# Editing a minibinder against a Vibrio Abi family protein

The target is an Abi family protein from Vibrio.

Target sequence: MAYGKPKRLSKFLPHTTFDDVFALYIFDKRLRILFLDAIERIEINVRNVMAHTLGKHDPMAYLNDSFINPKNCQDLYPSKNKWEKLQDRHQEELGRCQEECINWHRKTNREIPIWAAVEAWSLGSISKYYGLLKGGYQNEIAKT

Starting binder: QSHHVSMKAIFDVLPEVFAKLEEDDDDDEEKEKRKLIKAMMKNPELRQILIDAVRQAAREVFGV

Backbone model:
């Protein structure tokens, strides 16, 4: 049972318990907005760092297995290795990104550079991509 | 303040968020955000972002 003196209201107000509940409801709403904003800022940073760090080496790095730790490229036929699964997911996510990928890609599919492609990928996909990289590239990204 | 957060801290917590096979297709985005918040609370640098958000919300609502 919560009661309280309103911090900015007269102590003669009879609605302190209701005011406390309403304030907590508004606080919860504001906090959710601020948390989502923080998460969004992290996502933007992650995308930008991945695109810049890998893209300066190769604008098409996400199609290039020379960035990938060989342990993730082992031939597991008929099963797909981790690199092959990631490529499938990347292409699936690119295909669903109709606004950017379709308009830009009408000329050739192989010309979607990594800084455009990262906008189509989920944060989960980007996290898996990072995990498959050779350690040198992981370190380069982490230093940023 | 996200520009001051090290990428090492971020990439240390992301695998924890996106690991496991127990994903549900019907509520993945909300579940992922809750897991990310929990993982951020375990990292002192990322936890400070959440603490700052709490302070800001408290300032806006309670005037402190």

All structures and binding effects described here are inferred by computation, and none has been observed in an experiment.

## I10V/F11M/F62H

Does I10V/F11M/F62H enhance binding over the starting design, our first incumbent? No, it greatly reduces predicted binding.

In the incumbent, I10 and F11 of the first helix cover a hydrophobic surface: I10 meets target I42, while F11 sits among target V46, M50, Y130 and I141. On the third helix, F62 rests against target A23 and F27. The variant cannot be placed reliably on the target. Each edit shrinks, loosens or adds polarity to a nonpolar contact, so any of them could be responsible.

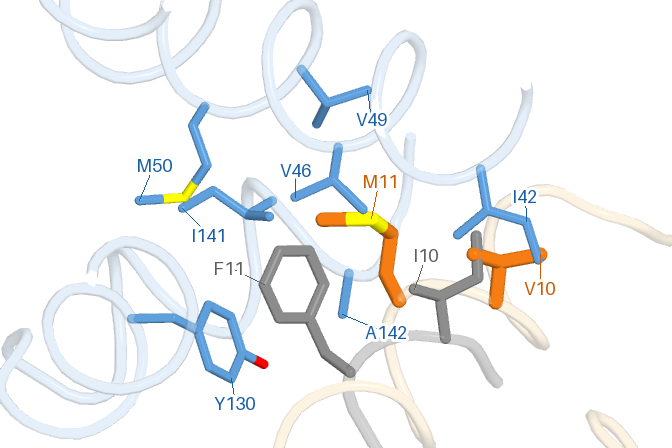
F11M and I10V, with the variant laid onto the earlier pose, show old side chains in gray and new ones in orange, near target I42, V46, M50, Y130 and I141 in blue. These views use one predicted model apiece and draw its polar contacts as dashes; some don't hold up in repeat predictions, and the text doesn't count them.

## A53L

True or false: A53L would outperform the incumbent in binding the target. False, it is predicted to underperform by a wide margin.

A53, on the binder's third helix, lies against target L34 and F35. With leucine there, the model finds no dependable binding arrangement. Leucine matches these neighbors in hydrophobicity, but its branched side chain may fit poorly where a single methyl group already reaches them.

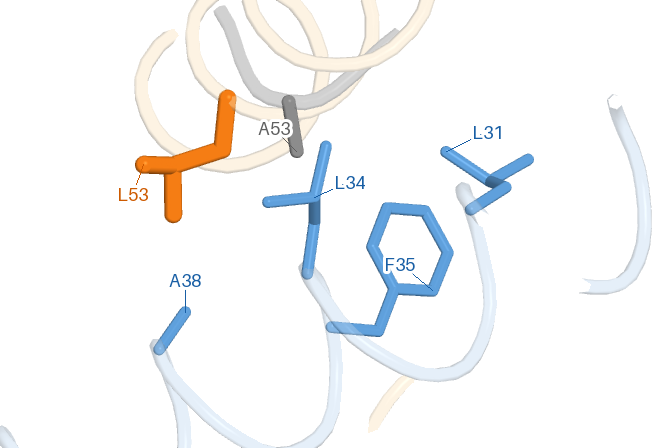
A53L is shown near target L31, L34, F35 and A38, with the variant laid onto the earlier pose.

## M40Y

What is the verdict on M40Y: tighter, looser or the same binding? Much looser, by prediction.

M40, on the binder's second helix, leans on target I42, and the tyrosine variant has no trustworthy pose. Methionine can bend to follow an aliphatic surface. A rigid ring with a polar tip probably adapts less well.

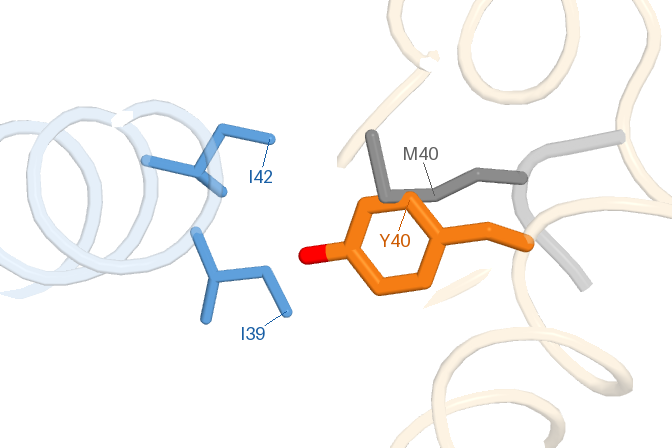
M40Y is shown beside target I39 and I42.

## K33G

Rank K33G against the incumbent: which binds more strongly? The incumbent is predicted to.

Although lysine ends in a charge, its stem is nonpolar, and K33 on the second helix lies along target L36 and I39. The glycine variant's placement is uncertain. Glycine removes the whole side chain and also favors helices poorly, so lost contact and a less stable helix are both plausible causes.

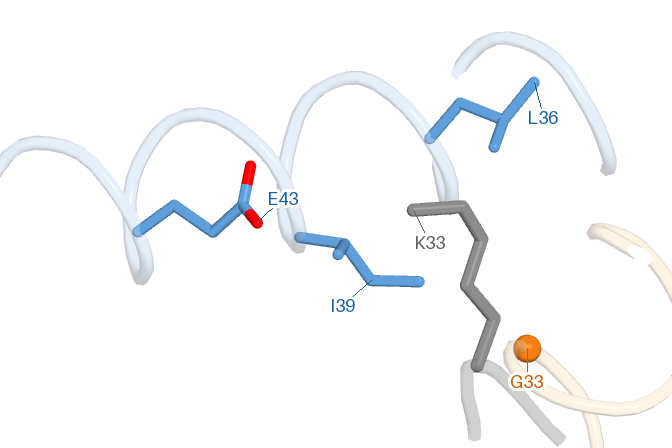
K33G is shown near target L36, I39 and E43.

## I10P/F11N/L36R

Is I10P/F11N/L36R worth pursuing for binding? No, it is expected to bind far worse.

Besides altering the I10 and F11 contacts, this trial changes binder L36, which touches target I39 from the second helix. No convincing complex emerges. Proline interrupts helical hydrogen bonding, asparagine offers a small polar group to the surface F11 covered, and arginine brings charge to a nonpolar contact. Their separate costs are unknown.

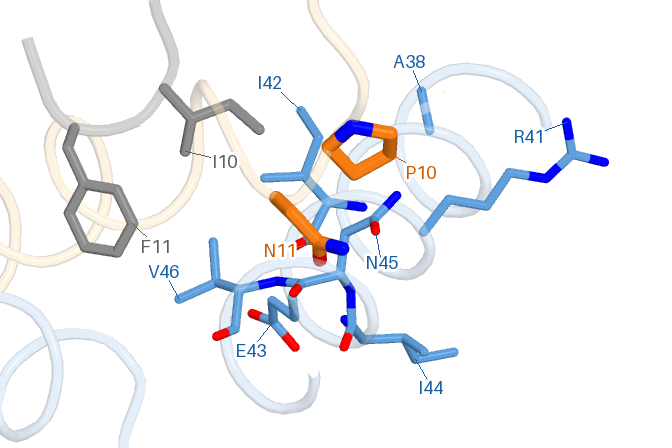
F11N and I10P are shown near target R41, I42, N45 and V46, with the variant laid onto the earlier pose.

## L46A

True or false: L46A would boost the binder's affinity. False; predicted affinity falls sharply.

L46, on the binder's third helix, makes no lasting contact with the target, yet the alanine variant loses a well-defined pose. Interface contacts do not explain this. The leucine may support the binder's own fold, holding other side chains where the target needs them.

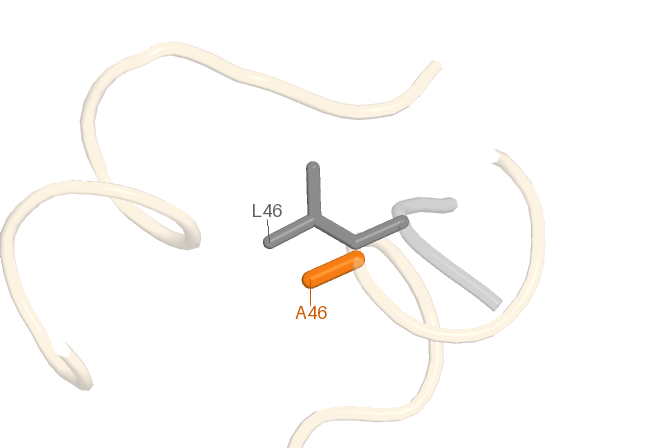
L46A is shown with no target residue close enough to be drawn.

## F11Y

Does F11Y enhance binding to the target? No, modelled binding is greatly reduced.

The edit adds only a hydroxyl to the ring nestled among target V46, M50, Y130 and I141, and that is enough to leave the pose unresolved. The hydroxyl may crowd the site or be buried without a hydrogen-bond partner. Together with the earlier variants carrying methionine or asparagine, this suggests a preference for a wholly nonpolar ring.

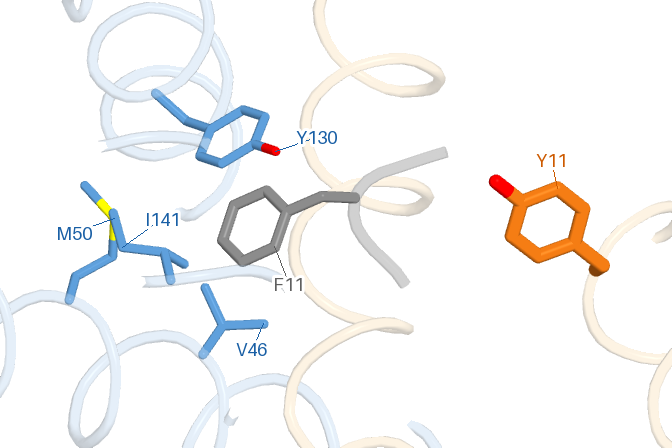
F11Y is shown among target V46, M50, Y130 and I141, with the variant laid onto the earlier pose.

## E32A

True or false: E32A would outperform the incumbent. True, it is predicted to bind better, and it becomes the new incumbent.

Neither glutamate nor alanine at this second-helix position holds a steady target contact in this comparison. The visible change is elsewhere, as binder F18 gains contact with target S127. The benefit may be indirect: alanine favors helices, and the edit removes a charge from a very acidic stretch of the binder.

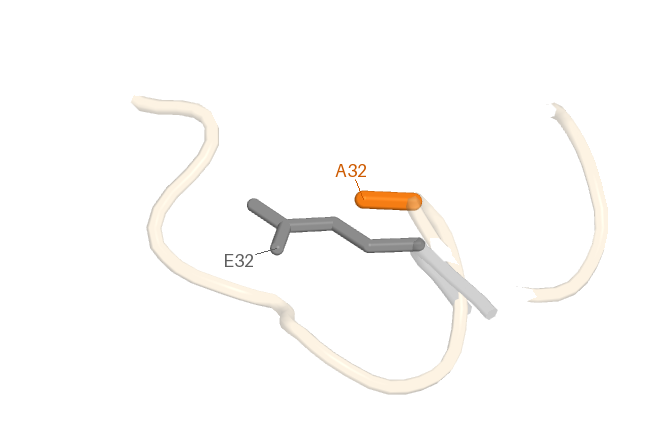
E32A is shown with no target residue near enough to appear.

## S2F/P15L/D27Y

Is binding with S2F/P15L/D27Y tighter, looser or the same? Tighter, the model predicts, so all three edits join E32A in the incumbent.

Near the binder's N-terminus, S2 had no stable partner, whereas F2 lies against target R41 and I42. In the first helix, P15 only grazed target S127 and Y130, while L15 settles against Y130. In a loop, Y27 brushes target G124, where D27 had no regular contact. Binder I10 loses touch with target I42.

Added nonpolar contact and the removal of a proline from a helix could both help, but this trial cannot divide the credit.

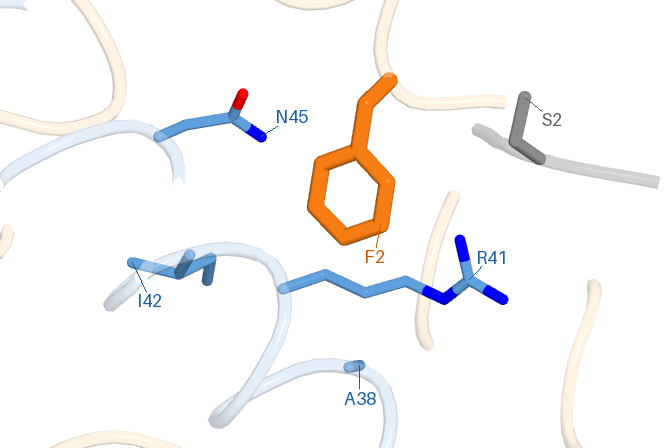
S2F is shown near target A38, R41, I42 and N45, with the old binder laid onto the new pose.

## M7K/L50V/A53M

Which binds more strongly, M7K/L50V/A53M or the incumbent? The incumbent, by a large predicted margin.

On the first helix, K7 retains methionine's contacts with target V49, A142 and T144 but loses V46. On the third, V50 still meets target F35, and M53 reaches target A38 in addition to L34 and F35. Elsewhere, binder K33 leaves target L36, and binder E29 comes close to the like-charged target E43.

A charge in M7's largely nonpolar site may be costly, as may a smaller residue at 50 or a larger one at 53. Methionine at 53 is accommodated in a pose, unlike leucine earlier, but neither variant improves on the design with alanine.

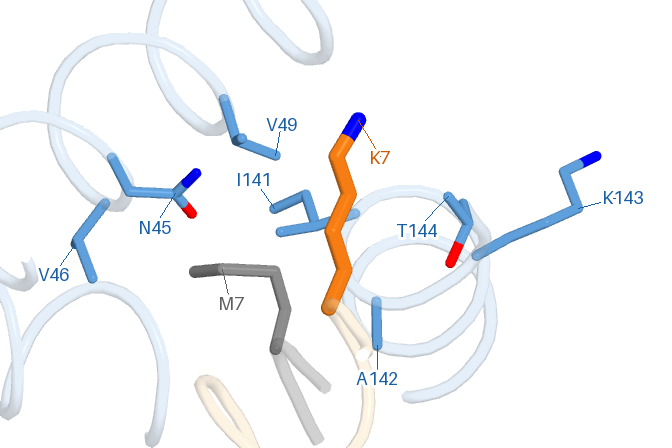
M7K is shown near target N45, V46, V49, A142 and T144.

## F18D

Is F18D worth pursuing? Yes, it is predicted to bind better, and it is carried forward.

F18, on the first helix, touched target L123, G124 and S127. D18 keeps S127 and engages target K128 through a salt bridge and a backbone hydrogen bond. Nearby contacts shift too: binder F11 gains target V49 and A142, and L14 trades target L123 for S127. Binder M7 and K33 lose target V46 and L36, respectively.

Pairing with the lysine probably outweighs the lost aromatic contact. A hydrophobic residue is not always the best choice where an opposite charge lies within reach.

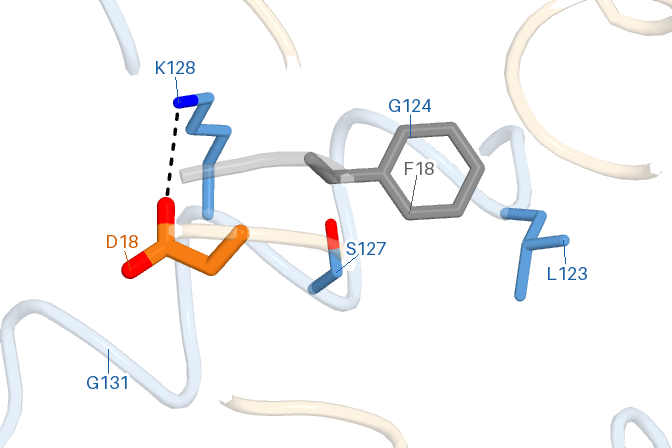
F18D is shown near target L123, G124, S127 and K128.

## E22L

True or false: E22L would raise affinity. False; predicted affinity stays about level, and the incumbent keeps E22.

This binder loop position only skims target K128, whether it holds glutamate or leucine. Unlike D18, E22 forms no steady salt bridge with that lysine, so there seems to be little to lose, and leucine finds no surface to cover.

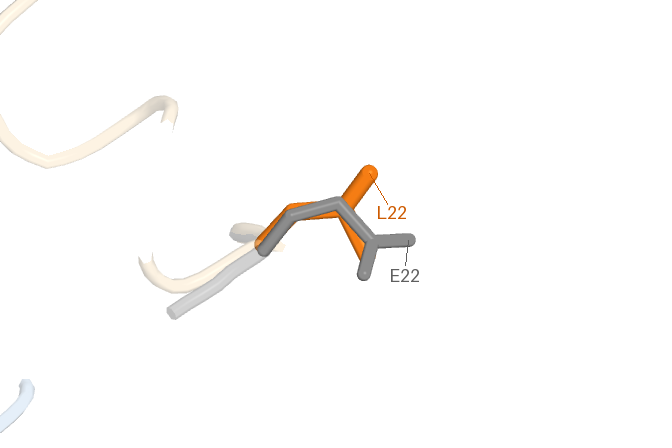
E22L is shown without target residues, none being close enough to draw.

## E29S

Does E29S enhance binding? No, it reduces predicted binding.

E29, on the second helix, sits near target E43, which looks unfavorable. However, it also touches target S122 and hydrogen-bonds to the backbone of target L123. Serine keeps none of these contacts. Binder A32 and L36 also lose target L123 and I42, respectively, and D18 loses its backbone hydrogen bond to K128. The glutamate's anchoring appears to be worth more than relief from the repulsion.

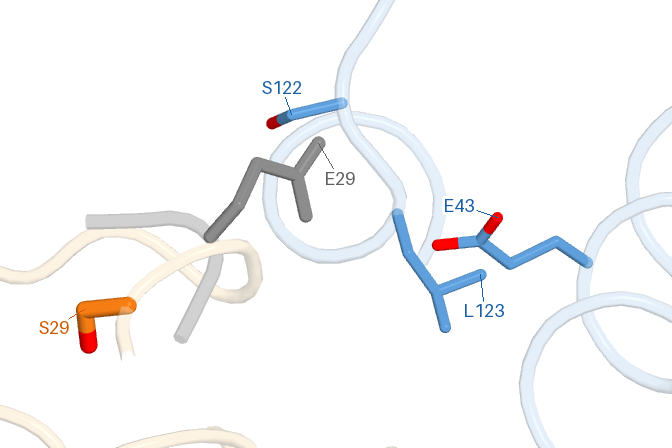
E29S is shown near target E43, S122 and L123.

## A57Y

True or false: A57Y would beat the incumbent at binding. False, it is expected to fall far behind.

A57, on the third helix, fits against target F27, R30 and L31. Tyrosine keeps R30 and L31 and adds a hydrogen bond to target D28, but gives up F27. Binder E60, V61 and L36 lose contact with target R30, A23 and I42, respectively. The ring probably wedges the helix out of its close fit, at a cost the new hydrogen bond cannot repay.

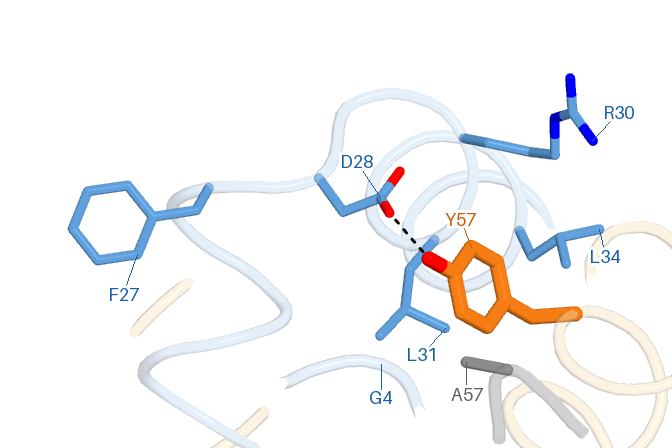
A57Y is shown near target F27, D28, R30, L31 and L34.

## D18T/E29S/A58L

What is the verdict on D18T/E29S/A58L: tighter, looser or the same? Looser, according to the prediction.

T18 still touches target S127 and K128 and hydrogen-bonds to the S127 backbone, but the salt bridge is gone. S29 again lacks glutamate's contacts. On the third helix, L58 makes fuller contact with target F27 than A58 did. Meanwhile, binder L14 and V17 lose target S127, and L14 also loses Y130.

E29S alone was already a setback, so this result says little about either D18T or A58L individually.

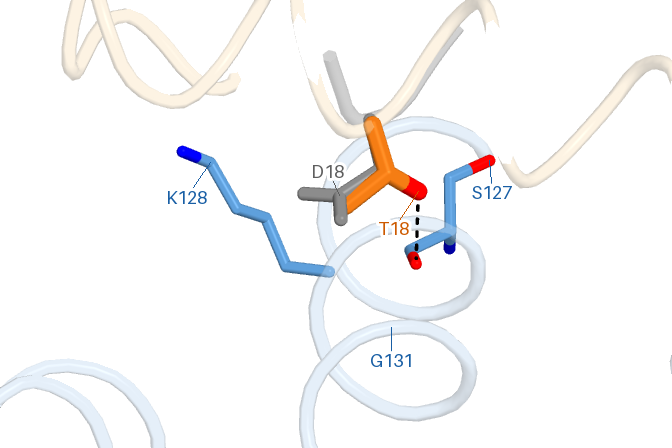
D18T is shown near target S127, K128 and G131.

## Y27D

Rank Y27D against the incumbent: which binds more strongly? Neither; they look about equivalent in the model, and Y27 stays.

In the current incumbent, this loop tyrosine lies against target R89, E92 and R96 and hydrogen-bonds to the last two. Restoring aspartate gives up E92 and R96 but forms a salt bridge with R89. The two ways of engaging this charged patch seem to balance. The tie also hints that the earlier gain from S2F/P15L/D27Y owed more to its other edits, although the surrounding design has since changed.

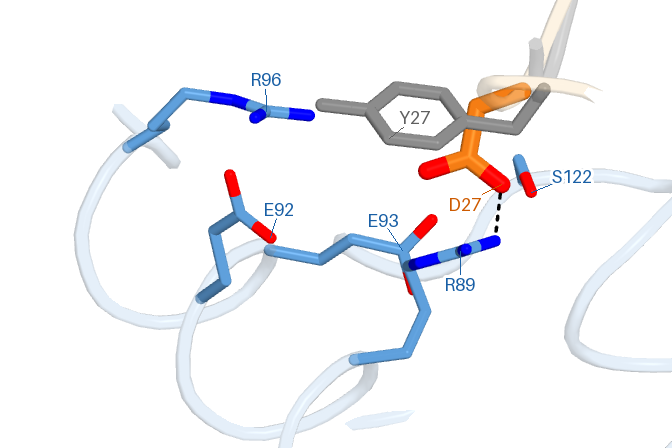
Y27D is shown near target R89, E92, E93 and R96.

## V61S

Is V61S worth pursuing for binding? No, its predicted binding is far worse.

V61, near the end of the third helix, covers target A23, I26 and F27. Serine, smaller and polar, holds none of them. Distant contacts go as well: binder F11 loses target A142, L14 loses Y130 and V17 loses S127. The valine seems to secure one end of the interface in a way that helps seat the rest.

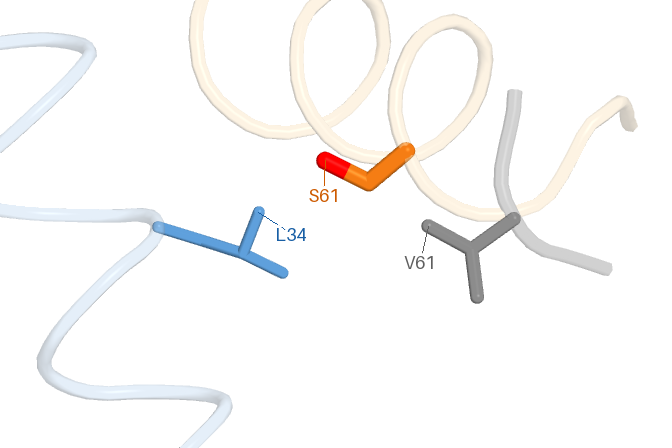
V61S is shown with target L34, the old binder laid onto the new pose.

## The best design overall

The best design carries S2F/P15L/F18D/D27Y/E32A. It is predicted to bind far better than the starting design, and its interface is modelled with confidence.

Final binder: QFHHVSMKAIFDVLLEVDAKLEEDDDYDEEKAKRKLIKAMMKNPELRQILIDAVRQAAREVFGV

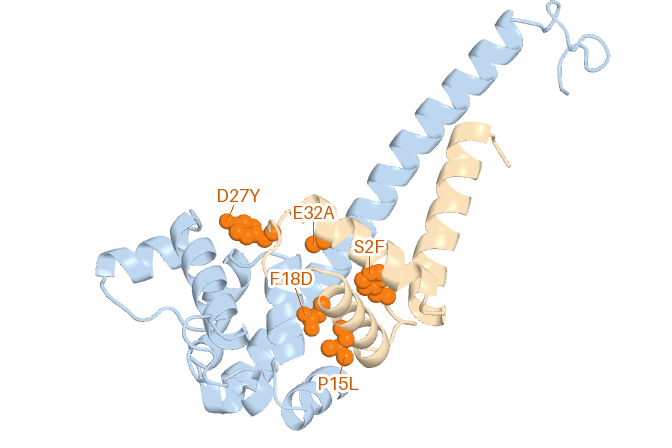
The whole final complex has the target in pale blue, the binder in pale orange and the side chains that differ from the start as orange spheres.

## What this target wants from a binder

The predictions favor a broad hydrophobic interface shared across the binder's helices. On the first, F11 needs a nonpolar ring for the site around target V46, M50, Y130 and I141, flanked by M7, L14 and L15. On the second, the stem of K33 joins L36, I37 and M40 in covering target F35, I39 and I42. On the third, small alanines at 53 and 57 suit the close approach to the target helix running from F27 to F35, while V61 and F62 cover the patch around target A23 and F27.

Among polar contacts, the predictions favor aspartate at binder position 18, paired with target K128, and glutamate at 29, reaching the backbone of target L123. Alanine is preferred to glutamate at 32. Loop positions 22 and 27 tolerate the alternatives tried.

The changes to avoid, by these predictions, are a polar group at 11 or 61, a bulky side chain at 53 or 57, tyrosine at 40, glycine at 33 and trimming L46, which appears to matter even without a steady target contact.